Teaching a nanobody to grip a receiver domain: one design run, substitution by substitution

Let's begin with the surface the binder covered. It was mostly one helical face of the target: a greasy strip with two tryptophans in it, acidic residues along its border, and a loop nearby that carried positive charge. The target was a response regulator receiver domain-containing protein from Roseobacteraceae; receiver domains are the switch modules of bacterial two-component signalling. Everything here, structures and binding outcomes alike, was computed, and nothing was measured at the bench.

The target sequence was: MANDLAGRTVLLVEDEFLVRLDLSWLLEEHGATVVSAGDLAEGLGHADGAWDVALLDVRLPDGDVFPLAEKLAERSVPLVFHSGHARLERLQRRFPGATILAKPSRNEVLVRTLASQAV

The binder was a nanobody, numbered straight along its chain rather than by an antibody scheme. Its starting sequence was: QVKLEESGGGLVQAGGSLRLSCAASERTSSLYLAAWFRQAPGAEREFVAVINWDTGSTYYADSVKGRFTISRDNAKVTVYLQMNNLKREDTAVYFCAVPRRSEDYYMSEDLLYWGQGTQVTVSS

The predicted pose of the binder on its target:
Amino acid sequence: MANDLAGRTVLLVEDEFLVRLDLSWLLEEHGATVVSAGDLAEGLGHADGAWDVALLDVRLPDGDVFPLAEKLAERSVPLVFHSGHARLERLQRRFPGATILAKPSRNEVLVRTLASQAV
Amino acid sequence: QVKLEESGGGLVQAGGSLRLSCAASERTSSLYLAAWFRQAPGAEREFVAVINWDTGSTYYADSVKGRFTISRDNAKVTVYLQMNNLKREDTAVYFCAVPRRSEDYYMSEDLLYWGQGTQVTVSS
Repeated sequence: MANDLAGRTVLLVEDEFLVRLDLSWLLEEHGATVVSAGDLAEGLGHADGAWDVALLDVRLPDGDVFPLAEKLAERSVPLVFHSGHARLERLQRRFPGATILAKPSRNEVLVRTLASQAV
Repeated sequence: QVKLEESGGGLVQAGGSLRLSCAASERTSSLYLAAWFRQAPGAEREFVAVINWDTGSTYYADSVKGRFTISRDNAKVTVYLQMNNLKREDTAVYFCAVPRRSEDYYMSEDLLYWGQGTQVTVSS
């Protein structure tokens, strides 16, 4: 349970500051290195990084996350979408290899999902 | 249900110091982090500082870095905000906040218990 994400580098995109910080701490407690972004523009600045998995909020203050998700998918970065809305069919059609988690999820489920998807 | 009681506010001259306290009614699994927010008249509530209760890790808003220090006392189930070199812009009601659910879920701002607030007024 501890270190389920050891040696993994996670891109976290989440617009709510305290949620972003809490998630960063959670993932770091499980051994991950986390780089986070609070909006789409900041996330796009990290698109070319070496990511084992990305945890992406769908709606961001400067637009939907799709432009970033497309760049990450082109580089075969596993995607986990973190959504409070029931848009599962559209996300699955556009990103068929991606995993979708409801917001909020239990910490254990979130960590296990990221660990299972990480390359 | 956790109840939060803030204290330590008051009137202070610019450049002075105050120490705020936030006592929780009980130690529960939901008390895995605690934060301070503030709200000036006519403004939206804004983040000030947060502490992870278990690890002691902290984070601060840019406007208060180097002047404010958040800390906790496990035995008293209390979180503190030491405010030094206070400025007129720090005048606000200060609120303590903790998560509304167990540590099994990550935090959401919509899911916080809030204290009733303590007034801090910084005079020139």

In the starting model, the binder's Phe37, Phe47, Val50 and Tyr59 lay against the target's Phe17, Leu18, Leu21 and Trp25. The rest came largely from the third loop, CDR3. There the binder's Asp104 formed a salt bridge with the target's Arg106, while Tyr106 reached into a pocket lined by Val19, Leu23 and His82. In each trial, the parent means the best design up to that point.

1. The first trial was R100L, in CDR3. For this binder, R100L was predicted to help binding, by a plain margin, and it became the new parent. Neither the old Arg100 nor the new Leu100 held a steady contact with the target. The one change nearby was that the binder's Glu109 came close to the target's Glu16, and two like charges are no obvious advantage. The contacts left this gain unexplained.

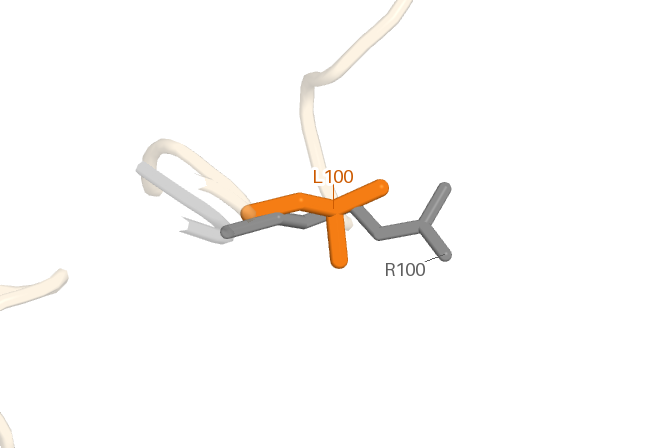
Close-up of R100L, with the old side chain in gray and the new one in orange; target residues are shown in blue elsewhere, but none was close enough to be drawn here. These views use one predicted model apiece and draw its polar contacts as dashes; the text goes by what most predictions agree on, which may be fewer bonds.

2. Next came T58R/R101Y/Y105F, one substitution in CDR2 and two in CDR3. The triple change was predicted to render the binder much less potent at binding the target, so the parent stayed. Before, Thr58 only grazed the target's Trp25, Arg101 lay on Pro104, and Tyr105 covered Ser105 and Arg106. The model could not place the variant reliably, so its new contacts can't be read. Arg101 and Tyr105 both had contacts to lose, but the trial could not divide the blame.

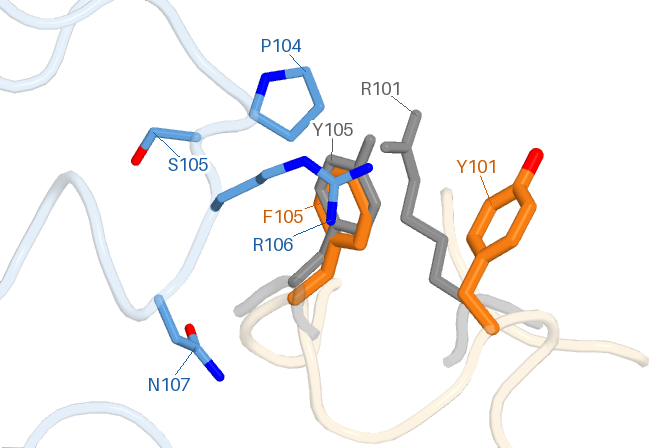
Close-up of R101Y and Y105F, with the target's Pro104, Ser105, Arg106 and Asn107.

3. This trial was Y32S/N52M/D104E, touching all three binding loops. As for this trio, the binder was predicted to end up binding far worse, and it was dropped. In the parent, Tyr32 brushed the target's Asp22, Asn52 sat on Trp25, and Asp104 paired with Arg106 while sharing a backbone-to-backbone hydrogen bond with Asn107. No trustworthy arrangement emerged for the variant. Glutamate keeps aspartate's charge but is longer, which may have upset that pairing; still, the three changes came together, and none can be singled out.

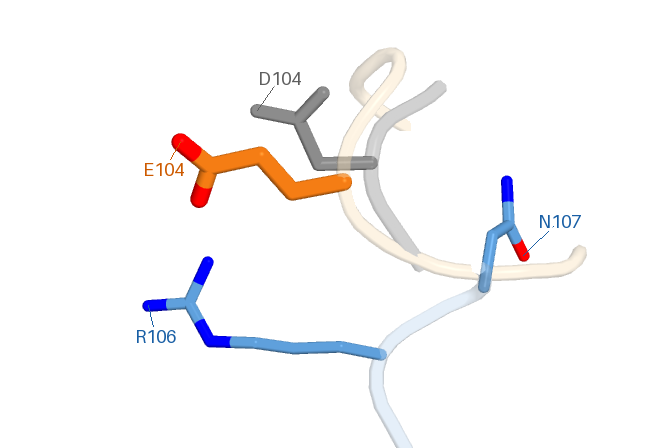
Close-up of D104E, with the target's Arg106 and Asn107.

4. Here a single CDR1 substitution, Y32W, was tried. Relative to the parent, Y32W seemed to disfavor complex formation with the target, a plain predicted loss, and Tyr32 was kept. That tyrosine had made only slight contact with the target's Asp22. Where the tryptophan would have settled remained uncertain in the model. One inference is that the bulkier ring did not fit easily into this version of the interface.

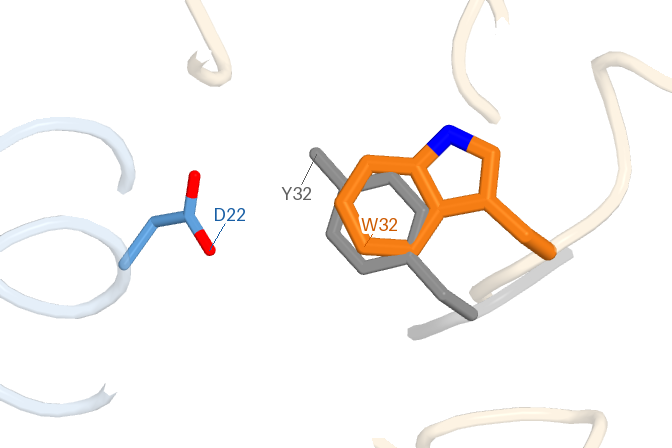
Close-up of Y32W, with the target's Asp22.

5. The trial was S102Y, in CDR3. What happened to binding with S102Y was that it was predicted to go down, plainly though not drastically, and the parent was retained. Ser102 had no steady contact with the target, so no direct grip was being given up. The tyrosine's position could not be modelled with confidence either. A large aromatic ring in place of a small side chain may have disturbed the loop, but that is inference from size alone.

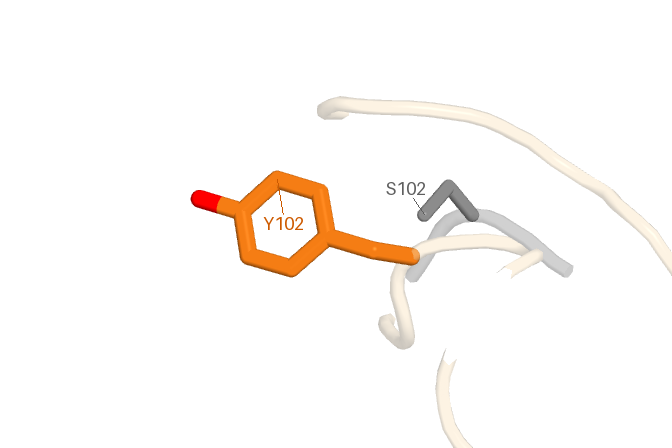
Close-up of S102Y, where no target residue was close enough to be drawn.

6. Now V50Y/I51L/S108V, two substitutions in CDR2 and one in CDR3. According to the structural model, the combination sharply decreased binding to the target, and none of it was carried forward. Val50 had packed against the target's Leu18, Ile51 had no steady contact, and Ser108 just reached Val19. The variant gave no dependable pose. Tyrosine is much larger than valine and may have been too big for the space beside Leu18, though the other two changes could have contributed.

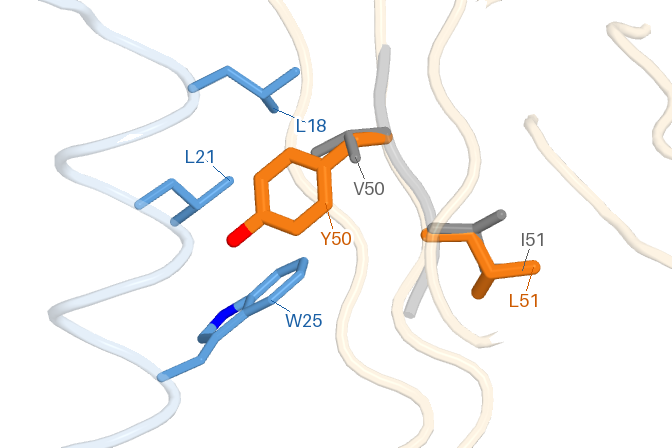
Close-up of V50Y and I51L, the variant laid onto the earlier design's pose, with the target's Leu18, Leu21 and Trp25.

7. The substitution was T28A, in CDR1. For this binder, T28A was predicted to hinder binding, by a plain margin, and Thr28 stayed. Neither threonine nor alanine held a steady contact with the target. Further off, the binder's Arg101 lost its packing on Pro104, and Glu109 moved away from the target's Glu16. The first of those may have cost something, but how a change at position 28 would cause it was not evident from the contacts.

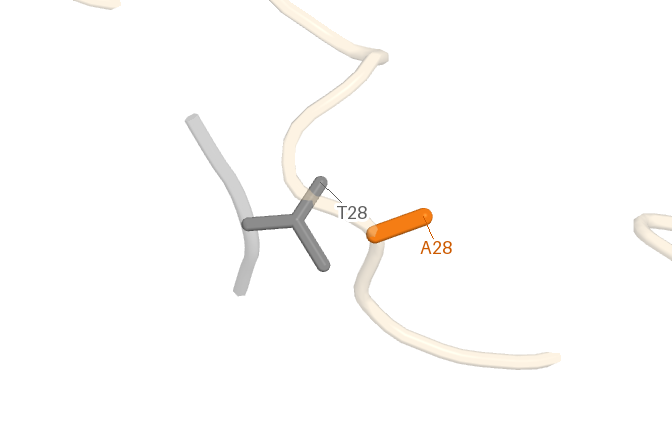
Close-up of T28A, where no target residue was close enough to be drawn.

8. This trial was Y59R, in CDR2. Y59R was predicted to render the binder less potent at binding the target, a plain loss, so the tyrosine remained. Tyr59 had covered both Phe17 and Leu21 of the target, whereas Arg59 kept only Leu21. The binder's Val50 picked up a contact with Leu21, which evidently did not make up the difference. The likely reason is that a charged side chain is a poorer partner for this greasy patch than an aromatic ring.

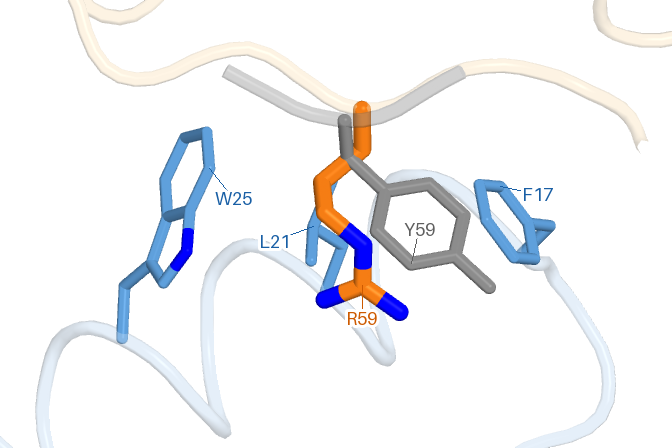
Close-up of Y59R, with the target's Phe17, Leu21 and Trp25.

9. Next was N52L, also in CDR2. As for N52L, the binder was predicted to end up binding worse, again plainly, and Asn52 was kept. Both side chains sat on the target's Trp25. Around them, the binder's Tyr59 gained Trp25 but let go of Phe17, and Leu111 gained Pro104. So the contact count alone would not have foretold a loss. Perhaps a polar side chain simply suited this spot better than a greasy one.

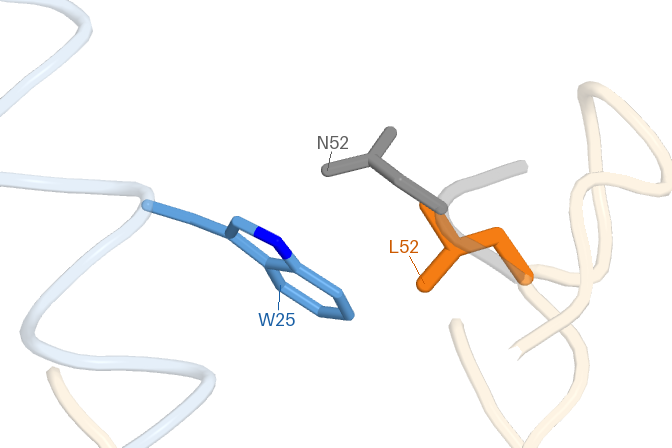
Close-up of N52L, with the target's Trp25.

10. The trial was Y105D, in CDR3. Relative to the parent, Y105D seemed to disfavor complex formation with the target, and the predicted drop was large, so Tyr105 stayed. The tyrosine had lain across the target's Ser105 and Arg106. With aspartate there, the model no longer committed to a binding arrangement. A negative charge near Arg106 might sound attractive, but aspartate is small, and the lost aromatic surface probably mattered more.

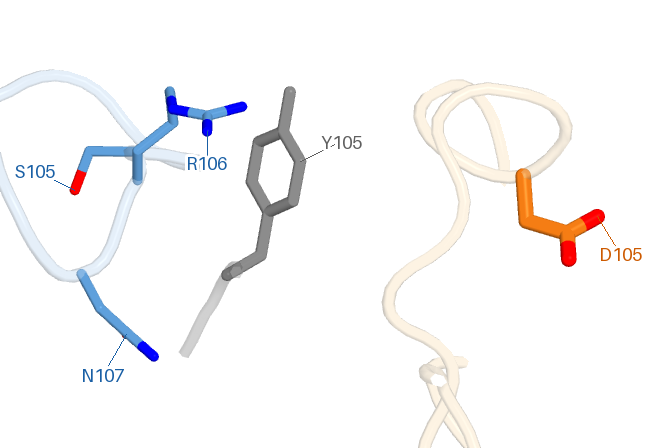
Close-up of Y105D, the variant laid onto the earlier design's pose, with the target's Ser105, Arg106 and Asn107.

11. Three substitutions came together here: Y32W/T58A/M107L, one in each binding loop. What happened to binding with this set was that it was predicted to go up, plainly, and all three went into the new parent. Trp32 still only brushed the target's Asp22, and Ala58 gave up a slight contact with Trp25. Leu107 kept everything Met107 had: packing on Leu18, Val19 and Asp22, and a backbone hydrogen bond to Asp22. Tyr59 gained Trp25 as Asn52 lost it. Since Y32W alone had been predicted to hurt, its company evidently mattered, but which partner helped was not resolved.

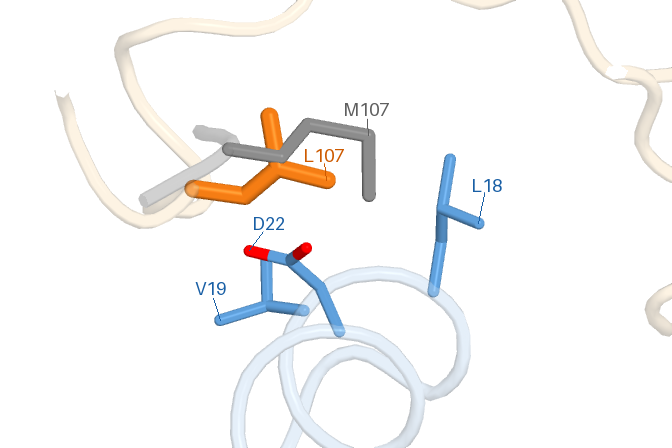
Close-up of M107L, with the target's Leu18, Val19 and Asp22.

12. The substitution was S108V, in CDR3. According to the structural model, S108V greatly decreased binding to the target, and Ser108 was restored. Yet the contacts looked richer: Val108 touched Lys103 and Pro104, where serine had touched Lys103 alone, and Tyr106 gained Leu26, Pro104 and a hydrogen bond to His82. Only Tyr105's packing on Pro104 was lost. Nothing there accounts for so large a drop.

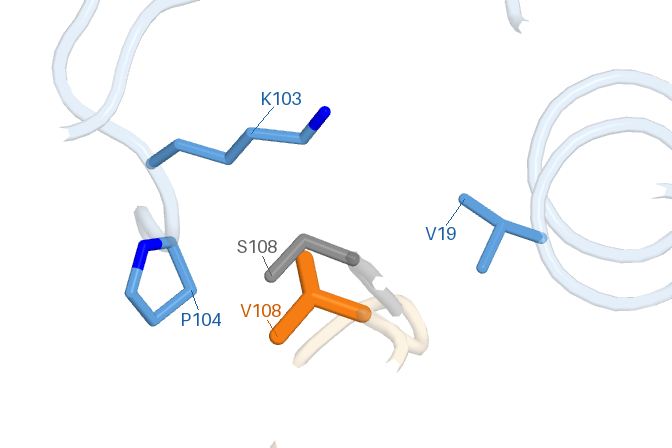
Close-up of S108V, with the target's Val19, Lys103 and Pro104.

13. The trial was Y106D, at the tip of CDR3's reach into the target. For this binder, Y106D was predicted to hinder binding severely, and the tyrosine stayed. Tyr106 had packed on the target's Leu23, Ser105 and Leu110, with its backbone hydrogen-bonded to Asn107. The variant found no settled pose. Aspartate is small and charged, so it would be expected to fill a largely greasy pocket badly.

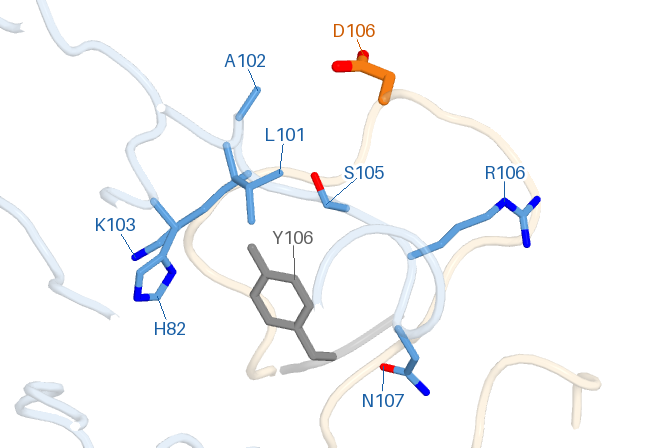
Close-up of Y106D, the variant laid onto the earlier design's pose, with target residues including His82, Ser105, Arg106 and Asn107.

14. Next came P99K, at the start of CDR3. P99K was predicted to render the binder far more potent at binding the target, and it became the new parent. Pro99 had no steady contact; Lys99 formed a salt bridge with the target's Asp22. The whole pose shifted as well. Trp32 now hydrogen-bonded to Asp22 and packed on Trp25 and Leu26, while Glu103's backbone hydrogen bond to Asn107 and two packing contacts were lost. The opposite charges of Lys99 and Asp22 offer a reasonable explanation, alongside Trp32's better seat.

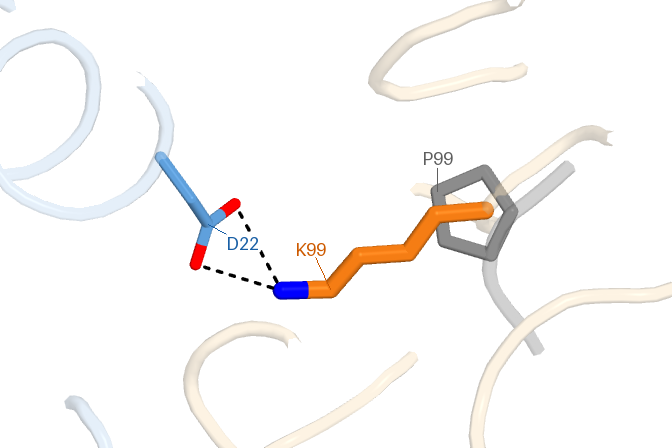
Close-up of P99K, the old binder laid onto the new pose, with the target's Asp22.

15. This trial was N52I, in CDR2. As for N52I, the binder was predicted to end up binding far worse, and Asn52 was kept. Isoleucine still sat on the target's Trp25, just as asparagine had. Elsewhere, Trp32 lost Leu26 and Glu29, and Leu33 lost Trp25, while Tyr106 regained Leu110. As with leucine, a greasy side chain brought no benefit here, and the loosened CDR1 contacts may be part of the reason.

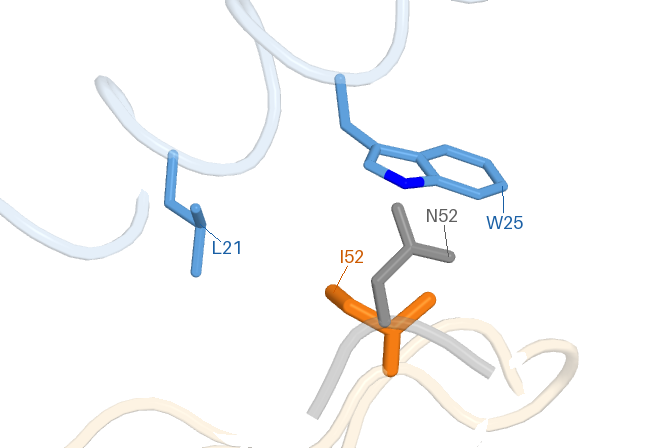
Close-up of N52I, with the target's Leu21 and Trp25.

16. The substitution was R101L, in CDR3. Relative to the parent, R101L seemed to disfavor complex formation with the target, by a large predicted margin, and Arg101 stayed. In this parent, Arg101 formed a salt bridge with the target's Glu29. Leucine carries no charge and could not replace that pairing, which probably explains much of the loss. The variant's own pose was too uncertain to show what took its place.

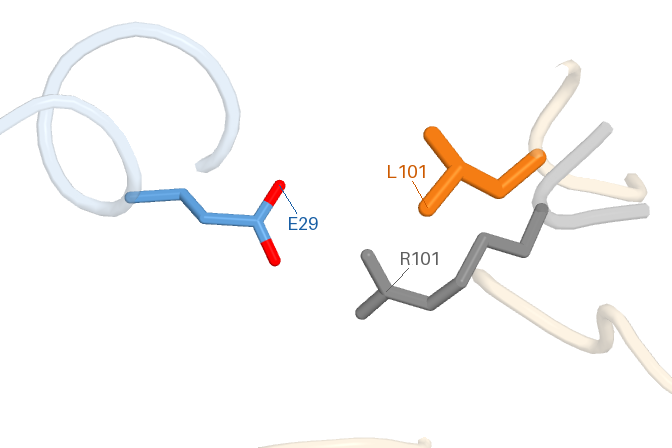
Close-up of R101L, the variant laid onto the earlier design's pose, with the target's Glu29.

The best design was therefore the parent from the P99K trial, carrying Y32W, T58A, P99K, R100L and M107L. It was predicted to bind far better than the start, with a confidently modelled interface. Its sequence was: QVKLEESGGGLVQAGGSLRLSCAASERTSSLWLAAWFRQAPGAEREFVAVINWDTGSAYYADSVKGRFTISRDNAKVTVYLQMNNLKREDTAVYFCAVKLRSEDYYLSEDLLYWGQGTQVTVSS

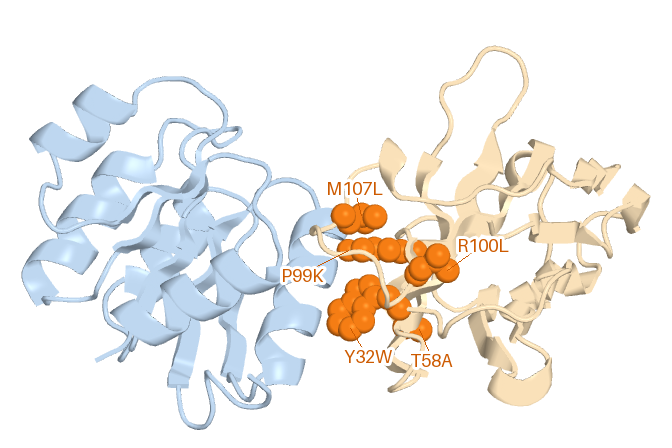
The whole final complex, with the target in pale blue, the binder in pale orange, and the side chains that differ from the start as orange spheres.

So what did this target want from a binder, as far as the predictions go? They favored positive charge facing the acidic border: Lys99 toward Asp22, and Arg101 toward Glu29. Across the greasy helical face they favored aromatic and compact greasy side chains: Phe37, Phe47, Val50 and Tyr59 over Phe17, Leu18, Leu21 and Trp25. Trp32 joined that group in the final design, but it had looked unfavorable alone in an earlier parent, so its value depended on its surroundings.

At the other end, they favored tyrosine at 105, over Ser105 and Arg106, and at 106, in the pocket by Leu23 and His82. Asp104 paired with Arg106, though its one replacement was tested only in company. Position 52 favored asparagine over leucine or isoleucine, even beside a tryptophan.

The things to avoid, on these predictions, were aspartate at 105 or 106, arginine at 59, the loss of charge at 101, and valine at 108, the last for reasons the contacts never showed. Positions 28, 100 and 102 carried a quieter lesson: residues without steady target contacts still shifted the predicted outcome, so a silent position was not necessarily a free one.